# Shaping a minibinder for an actinomycete SAM-dependent methyltransferase

The starting design is a 63-residue minibinder with three helices, modelled against a SAM-dependent methyltransferase from Actinomycetes.

Target sequence: MLLADGNIGIGGDPVRLLGRVRDLLSPGGNVLAEVSPRGIGIIRDERRLWVDGRYSSPFAWAVVGLDAIEMVAGDAGFEVGSIRSVAGRHVASLQVA

Starting design: MKPLDVFKDNPSSPADRVEQIILLHVLVNGGVPEDHIEIVRKSYPKDYPEFKERLDVVRKYLQ

Predicted starting complex, target first:
């Protein structure tokens, strides 16, 4: 499963999101999660959808940094296998622990 | 349809990206504000029937 564009942080609870994904994965399945650069930790935010020149009502978001992904994954029952960085984007491979 | 099958590995269109965010938000919190669903219905009417089916799959899983 791919969580691009910081989608690991949707709803403001990345541990819960990963935990629910973990429950749905097929055996041997993994997660690819895009994370923010080192130094961020976890930042809680509010975001809105922008569609047709209008904003939605706000919803919670969490920004998960490279320096926090091992803790977040571990709390959700995952292990960080590898991290790939290309052109300033960082993708962590997560396997069920 | 399995619950994870509702999520696209590479959401490439604006509609796909918006729909993916909403479906993941439902997965995390059990629901979303109604105006988020209305955005798909109003702005992506051709996509809405399939999106609604995917939404119902996630909702049923969480019951």
């Amino acid at each position: 499963m791919l969580l691009a564009d910081g989608n690991i942080g949707i709803g403001g609870d990345p541990v819960r999101l990963l935990g629910r994904v973990r429950d749905l994965l097929s055996p041997g399945g993994n997660v690819l999660a895009e994370v923010s650069p080192r130094g961020i930790g976890i930042i809680r935010d509010e975001r809105r959808l922008w569609v047709d020149g209008r904003y939605s009502s706000p919803f919670a978001w969490a920004v998960v940094g490279l320096d926090a992904i091992e803790m977040v994954a571990g709390d959700a029952g995952f292990e960080v296998g590898s991290i790939r960085s290309v052109a300033g984007r960082h993708v962590a491979s997560l396997q069920v622990a | 349809m399995k619950p994870l099958d509702v999520f696209k590995d590479n959401p490439s269109s604006p509609a796909d990206r918006v729909e993916q965010i909403i479906l993941l938000h439902v997965l995390v919190n059990g629901g979303v504000p109604e105006d988020h669903i209305e955005i798909v219905r109003k702005s992506y009417p051709k996509d809405y029937p399939e999106f609604k089916e995917r939404l119902d799959v996630v909702r049923k899983y969480l019951q």

Helix 1 forms the middle of the interface, setting Ile21, Ile22, Leu24 and His25 against a hydrophobic patch that includes target Ile10, Leu49 and Phe59. Helix 2 follows the target's Val51 to Ser57 loop, while the binder's opening loop and helix 3 both reach target Leu24.

All structures and binding outcomes here come from computation, not measurement. Residues belong to the binder unless marked as the target's, and each design is compared with the incumbent, the best so far.

## Helices 1 and 2 and their adjoining loops

Does the design with tyrosine 44 to phenylalanine gain or lose affinity? Neither; predicted affinity is about the same, and the starting design stays. Either ring rests against target Val51, which suggests that the hydroxyl adds little.

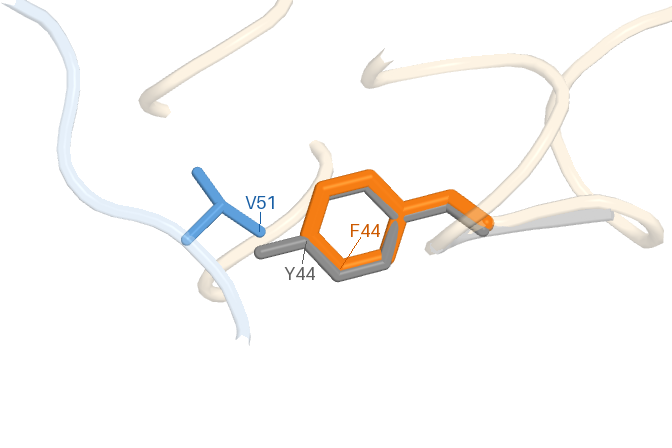
Tyrosine 44 to phenylalanine beside target Val51, with the old side chain gray, the new one orange and the target blue. Each close-up shows one of several predicted models, with close polar atoms joined by dashes; the text counts only contacts that most of the models share.

Is combining isoleucine 22 to valine, valine 28 to methionine and aspartate 35 to glutamate an improvement or a regression? A regression in predicted binding. The shorter Val22 nearly loses touch with target Leu49. Met28 reaches more of the target but gives up a backbone hydrogen bond to target Arg20, while Glu35 keeps the bonds to target Ser57. Leu27 and Leu62 also stop leaning on target Arg20, though no single swap can be blamed.

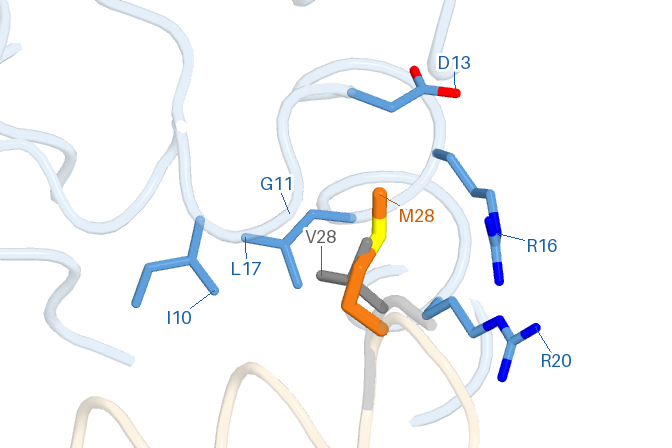
Valine 28 to methionine near target Gly11, Asp13, Arg16, Leu17 and Arg20.

Does swapping leucine 24 to histidine, asparagine 29 to glutamine and glycine 30 to tryptophan raise binding? It doesn't; predicted binding falls sharply. Leu24 sits against target Leu3, Asn7 and Ile10 in the incumbent, where Asn29 and Gly30 only graze the target. The new design cannot be placed reliably, so a polar ring on a greasy patch and the loss of a flexible glycine are only possible causes.

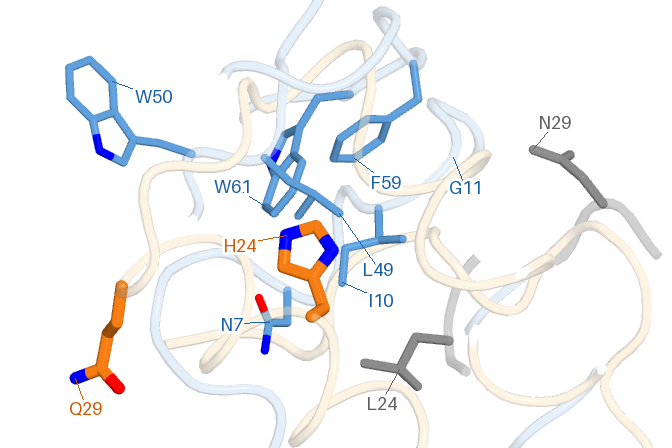
Leucine 24 to histidine and asparagine 29 to glutamine, laid onto the earlier pose near target Asn7, Ile10, Gly11 and Phe59.

## The opening loop and the hydrophobic middle

Does lysine 2 to asparagine weaken or strengthen the association? It is predicted to do neither, so the incumbent stays. Lys2 has no lasting contact, whereas Asn2 hydrogen-bonds to the backbone of target Leu24. A bond at the rim may gain little over one to water.

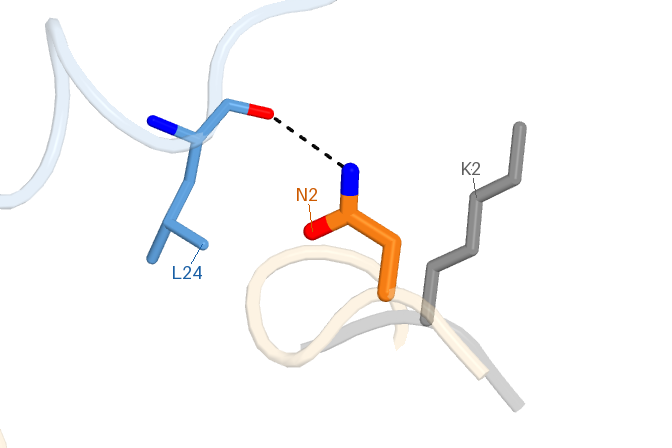
Lysine 2 to asparagine beside target Leu24.

Tighter or looser binding after histidine 25 to glutamine? Tighter, by prediction, and this design becomes the incumbent. His25 lies against target Ile10 and Phe59, and Gln25 keeps only the latter. A flexible amide may fit more comfortably than a ring, but contacts are also lost elsewhere, and they do not explain the gain.

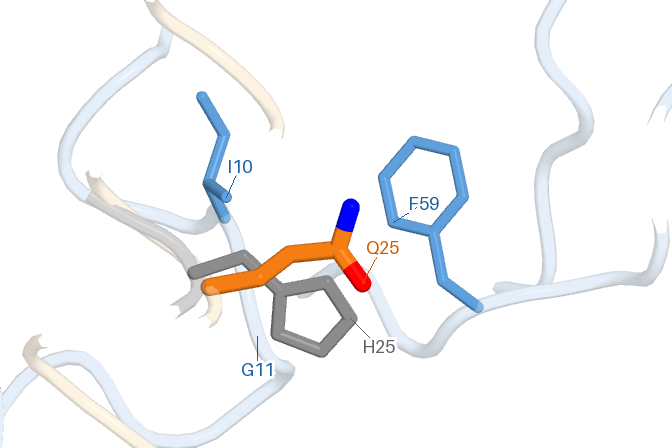
Histidine 25 to glutamine with target Ile10, Gly11 and Phe59.

Does swapping leucine 4 to phenylalanine, proline 33 to asparagine and tyrosine 44 to leucine affect binding? It seems to: predicted binding weakens greatly. In the incumbent, Leu4 nestles among target Met1, Leu24 and Leu25, Pro33 skims target Ser57 and Pro58, and Tyr44 covers target Val51. Altering three loops may disturb both shape and packing, but no trustworthy placement emerges to show it.

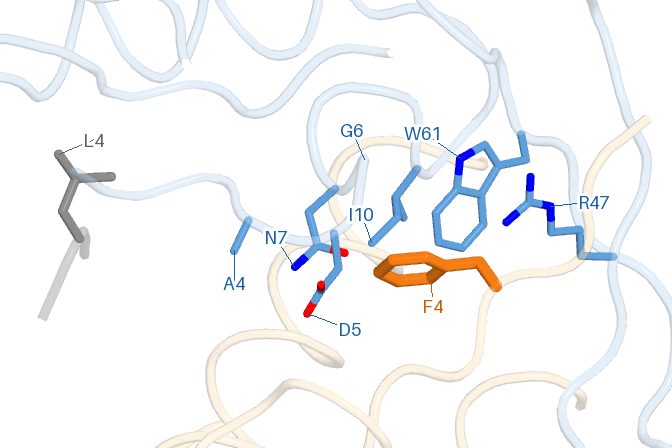
Leucine 4 to phenylalanine, laid onto the earlier pose, with target residues including Ala4, Asp5, Gly6 and Asn7.

Is affinity gained or lost with valine 18 to methionine, leucine 27 to lysine and tyrosine 44 to tryptophan? Much predicted affinity is lost, and the binder's position becomes uncertain. Leu27 had rested on target Leu17 and Arg20, so lysine might bring like charges together. The other swaps add bulk where Val18 and Tyr44 approached target Val51, making crowding plausible too.

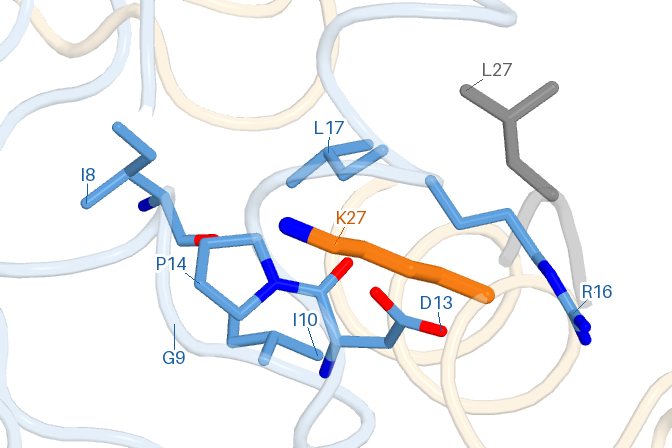
Leucine 27 to lysine, laid onto the earlier pose near target Ile10, Asp13, Arg16 and Leu17.

Is lysine 2 to serine an improvement or a regression? Neither; predicted binding is on par, and the swap is set aside. Lys2 brushes target Ser26 and Ser2 brushes target Leu24, consistent with a position that contributes little.

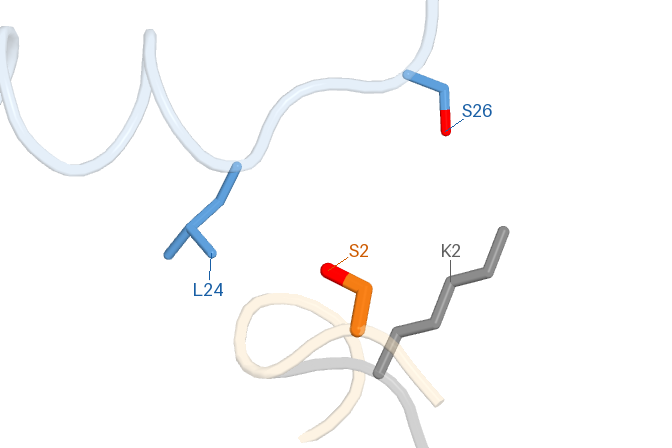
Lysine 2 to serine near target Leu24 and Ser26.

Does combining lysine 2 to asparagine, leucine 4 to lysine and arginine 54 to lysine raise binding? It does in the prediction, and all three swaps carry forward. Asn2 has no stable target contact, nor does either residue at position 54 in helix 3. Lys4 keeps target Leu24 but lets go of target Met1 and Leu25. Elsewhere some packing is lost, while Phe7 gains target Leu24, Val18 regains target Val51 and Gln25 reaches target Ile10. Lysine may suit this edge by packing with its carbon chain and leaving its charge in water, though this design cannot apportion credit.

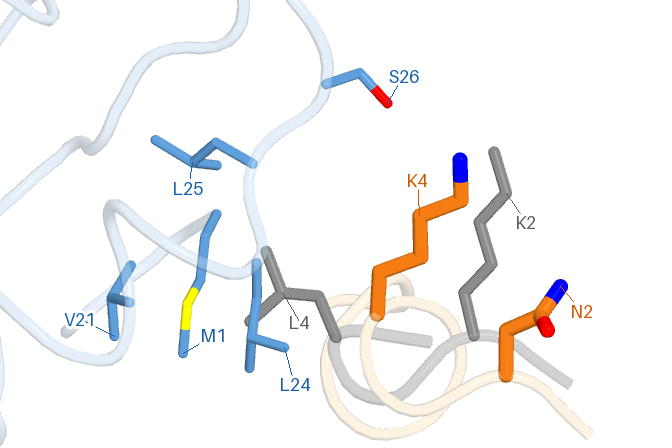
Leucine 4 to lysine and lysine 2 to asparagine near target Met1, Val21, Leu24, Leu25 and Ser26.

## Helix 3 and the turn after helix 1

Does leucine 62 to tyrosine weaken or strengthen the association? It weakens the modelled association. Tyr62 keeps leucine's contact with target Arg20 and adds a hydrogen bond to target Arg16. However, Val28's backbone bond moves from target Arg20 to target Arg16, and His36 loses a bond to target Ser57. The new bonds may be worth less than the old.

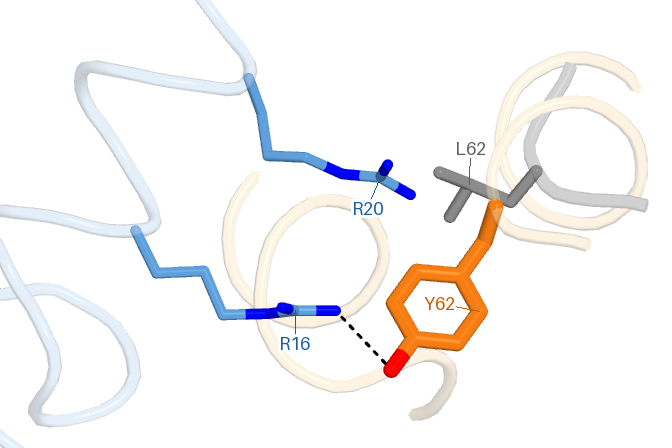
Leucine 62 to tyrosine beside target Arg16 and Arg20.

Tighter or looser after glycine 31 to glutamate? Binding is predicted to be tighter, giving a new incumbent. Neither residue holds a target contact, yet Asp9 now forms a backbone-to-backbone hydrogen bond with target Leu2, and Val28's backbone bonds to target Arg16. The effect appears indirect, perhaps through a stiffer turn or long-range attraction to the target's arginines.

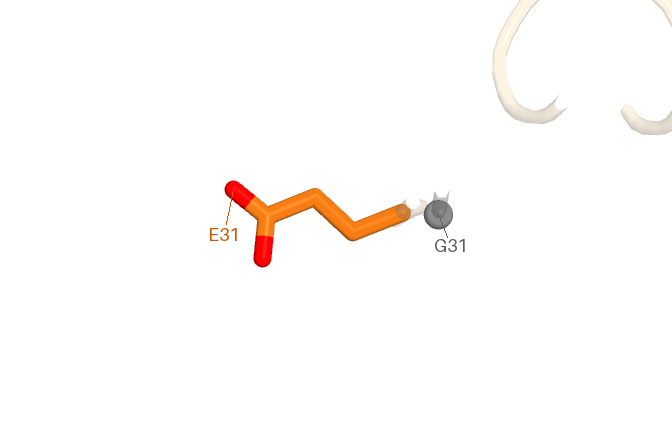
Glycine 31 to glutamate, with no target residue close enough to draw.

## The flanks: opening loop and helix 2

Does swapping proline 3 to isoleucine, lysine 4 to leucine and aspartate 9 to phenylalanine affect binding? It seems to: computed binding is far weaker. Ile3 presses on target Leu24, which proline only grazed, and Leu4 adds target Leu25. Phe9 lies against target Leu2 but lacks Asp9's backbone bond, and bonds from Val28 to target Arg20 and Asn29 to target Gly11 disappear. Extra hydrophobic contact apparently fails to compensate.

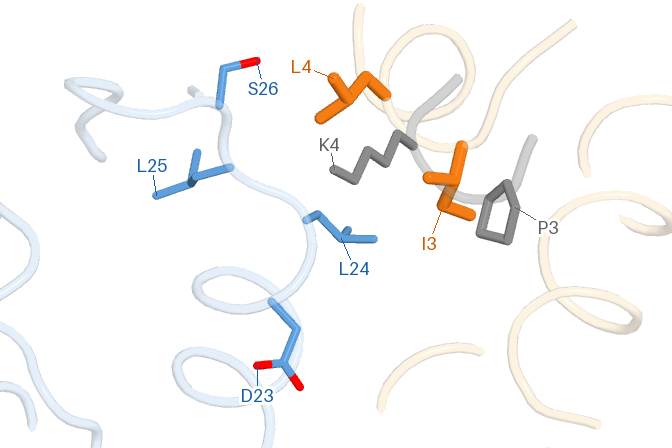
Lysine 4 to leucine and proline 3 to isoleucine beside target Asp23, Leu24, Leu25 and Ser26.

Does the design with proline 3 to methionine, lysine 4 to leucine and valine 28 to leucine gain or lose affinity? It loses a great deal of predicted affinity. Met3 settles onto target Leu24 as Leu4 drifts from it. Leu28, like methionine earlier, adds packing against target Arg16 but forfeits the backbone bond to target Arg20. Asp9's bond to target Leu2 also goes, so either region could be responsible.

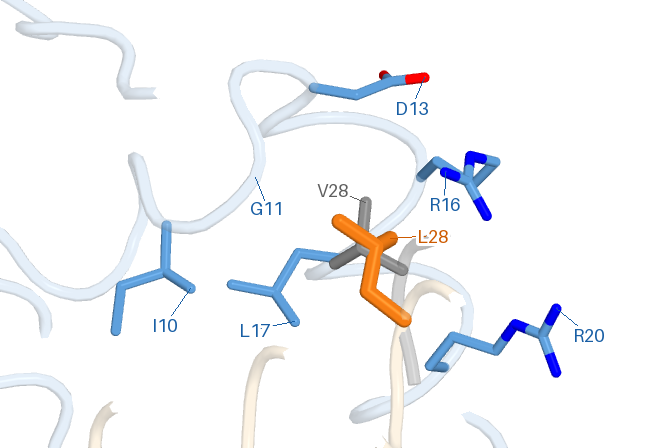
Valine 28 to leucine near target Gly11, Arg16, Leu17 and Arg20.

Is phenylalanine 7 to leucine an improvement or a regression? Neither; it is expected to bind on par, and Phe7 stays. Leucine keeps target Met1 but not target Leu24. Some other contacts fade, including Val28's bond to target Arg20, so losing that bond need not be costly.

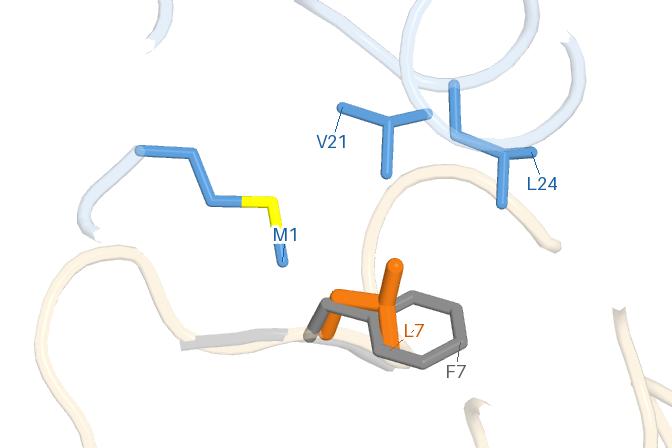
Phenylalanine 7 to leucine with target Met1, Val21 and Leu24.

Does swapping lysine 8 to tryptophan, isoleucine 39 to tryptophan and serine 43 to tyrosine raise binding? It doesn't; it lowers predicted binding steeply. Trp8 loses lysine's faint touch on target Met1. Trp39 spreads beyond isoleucine's footprint on target Val51 and Ser56, while Tyr43 trades serine's hydrogen bonds to target Asp52 and Arg54 for packing. Asp9 again loses target Leu2. Large rings on helix 2 may push the binder out of alignment.

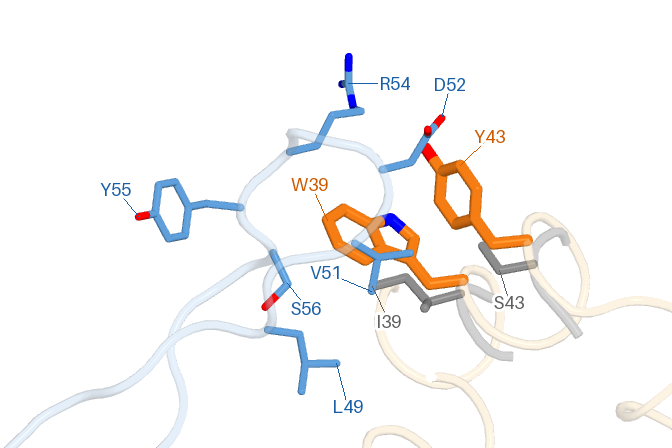
Isoleucine 39 to tryptophan and serine 43 to tyrosine against target Leu49, Val51, Asp52, Arg54, Tyr55 and Ser56.

Does lysine 4 to valine weaken or strengthen the association? It greatly weakens the predicted association. Both side chains touch target Leu24, but with valine, Asp9's backbone bond to target Leu2 gives way to packing by Asn10. A short, branched side chain may reshape the opening loop, and this lone swap shows that position 4 matters to the prediction.

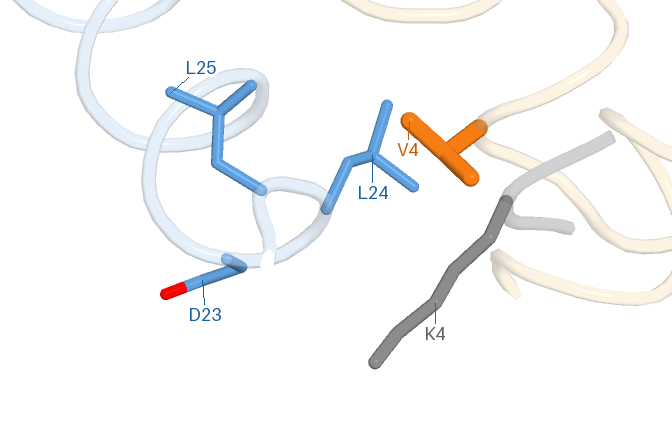
Lysine 4 to valine beside target Asp23, Leu24 and Leu25.

## The whole interface

The best design carries lysine 2 to asparagine, leucine 4 to lysine, histidine 25 to glutamine, glycine 31 to glutamate and arginine 54 to lysine. It is predicted to bind far better than the start, with a confidently modelled interface.

Final design: MNPKDVFKDNPSSPADRVEQIILLQVLVNGEVPEDHIEIVRKSYPKDYPEFKEKLDVVRKYLQ

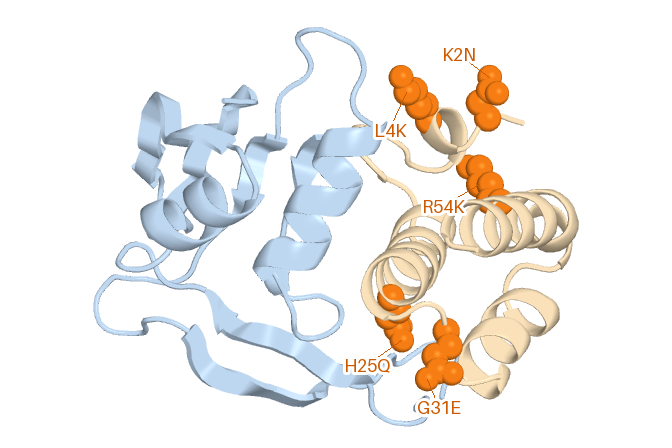
The final complex, with the target pale blue, the binder pale orange and the changed side chains as orange spheres.

The predictions favor a hydrophobic middle, with Ile21, Ile22 and Leu24 covering target Ile10, Leu49 and Phe59, and glutamine rather than histidine at 25. Nearby, Leu27 and a compact Val28 offer backbone bonds to the target's arginines, Leu62 rests on target Arg20, and glutamate beats glycine at 31. Along the target's Val51 to Ser57 loop, the favored design hydrogen-bonds through Asp35, His36 and a small Ser43, and packs through Ile39 and an aromatic ring at 44. Many of these residues are simply retained, without being tested alone.

In the opening loop, the predictions favor lysine at 4, a hydrophobic residue at 7 and a shape that lets Asp9's backbone meet target Leu2, while position 2 tolerates several polar residues. They disfavor valine at 4, tyrosine at 62 and, on the evidence of combined swaps only, polar replacements at 24 and 27 or extra bulk at 28, 39 and 43. Touching more of this target does not by itself improve predicted binding.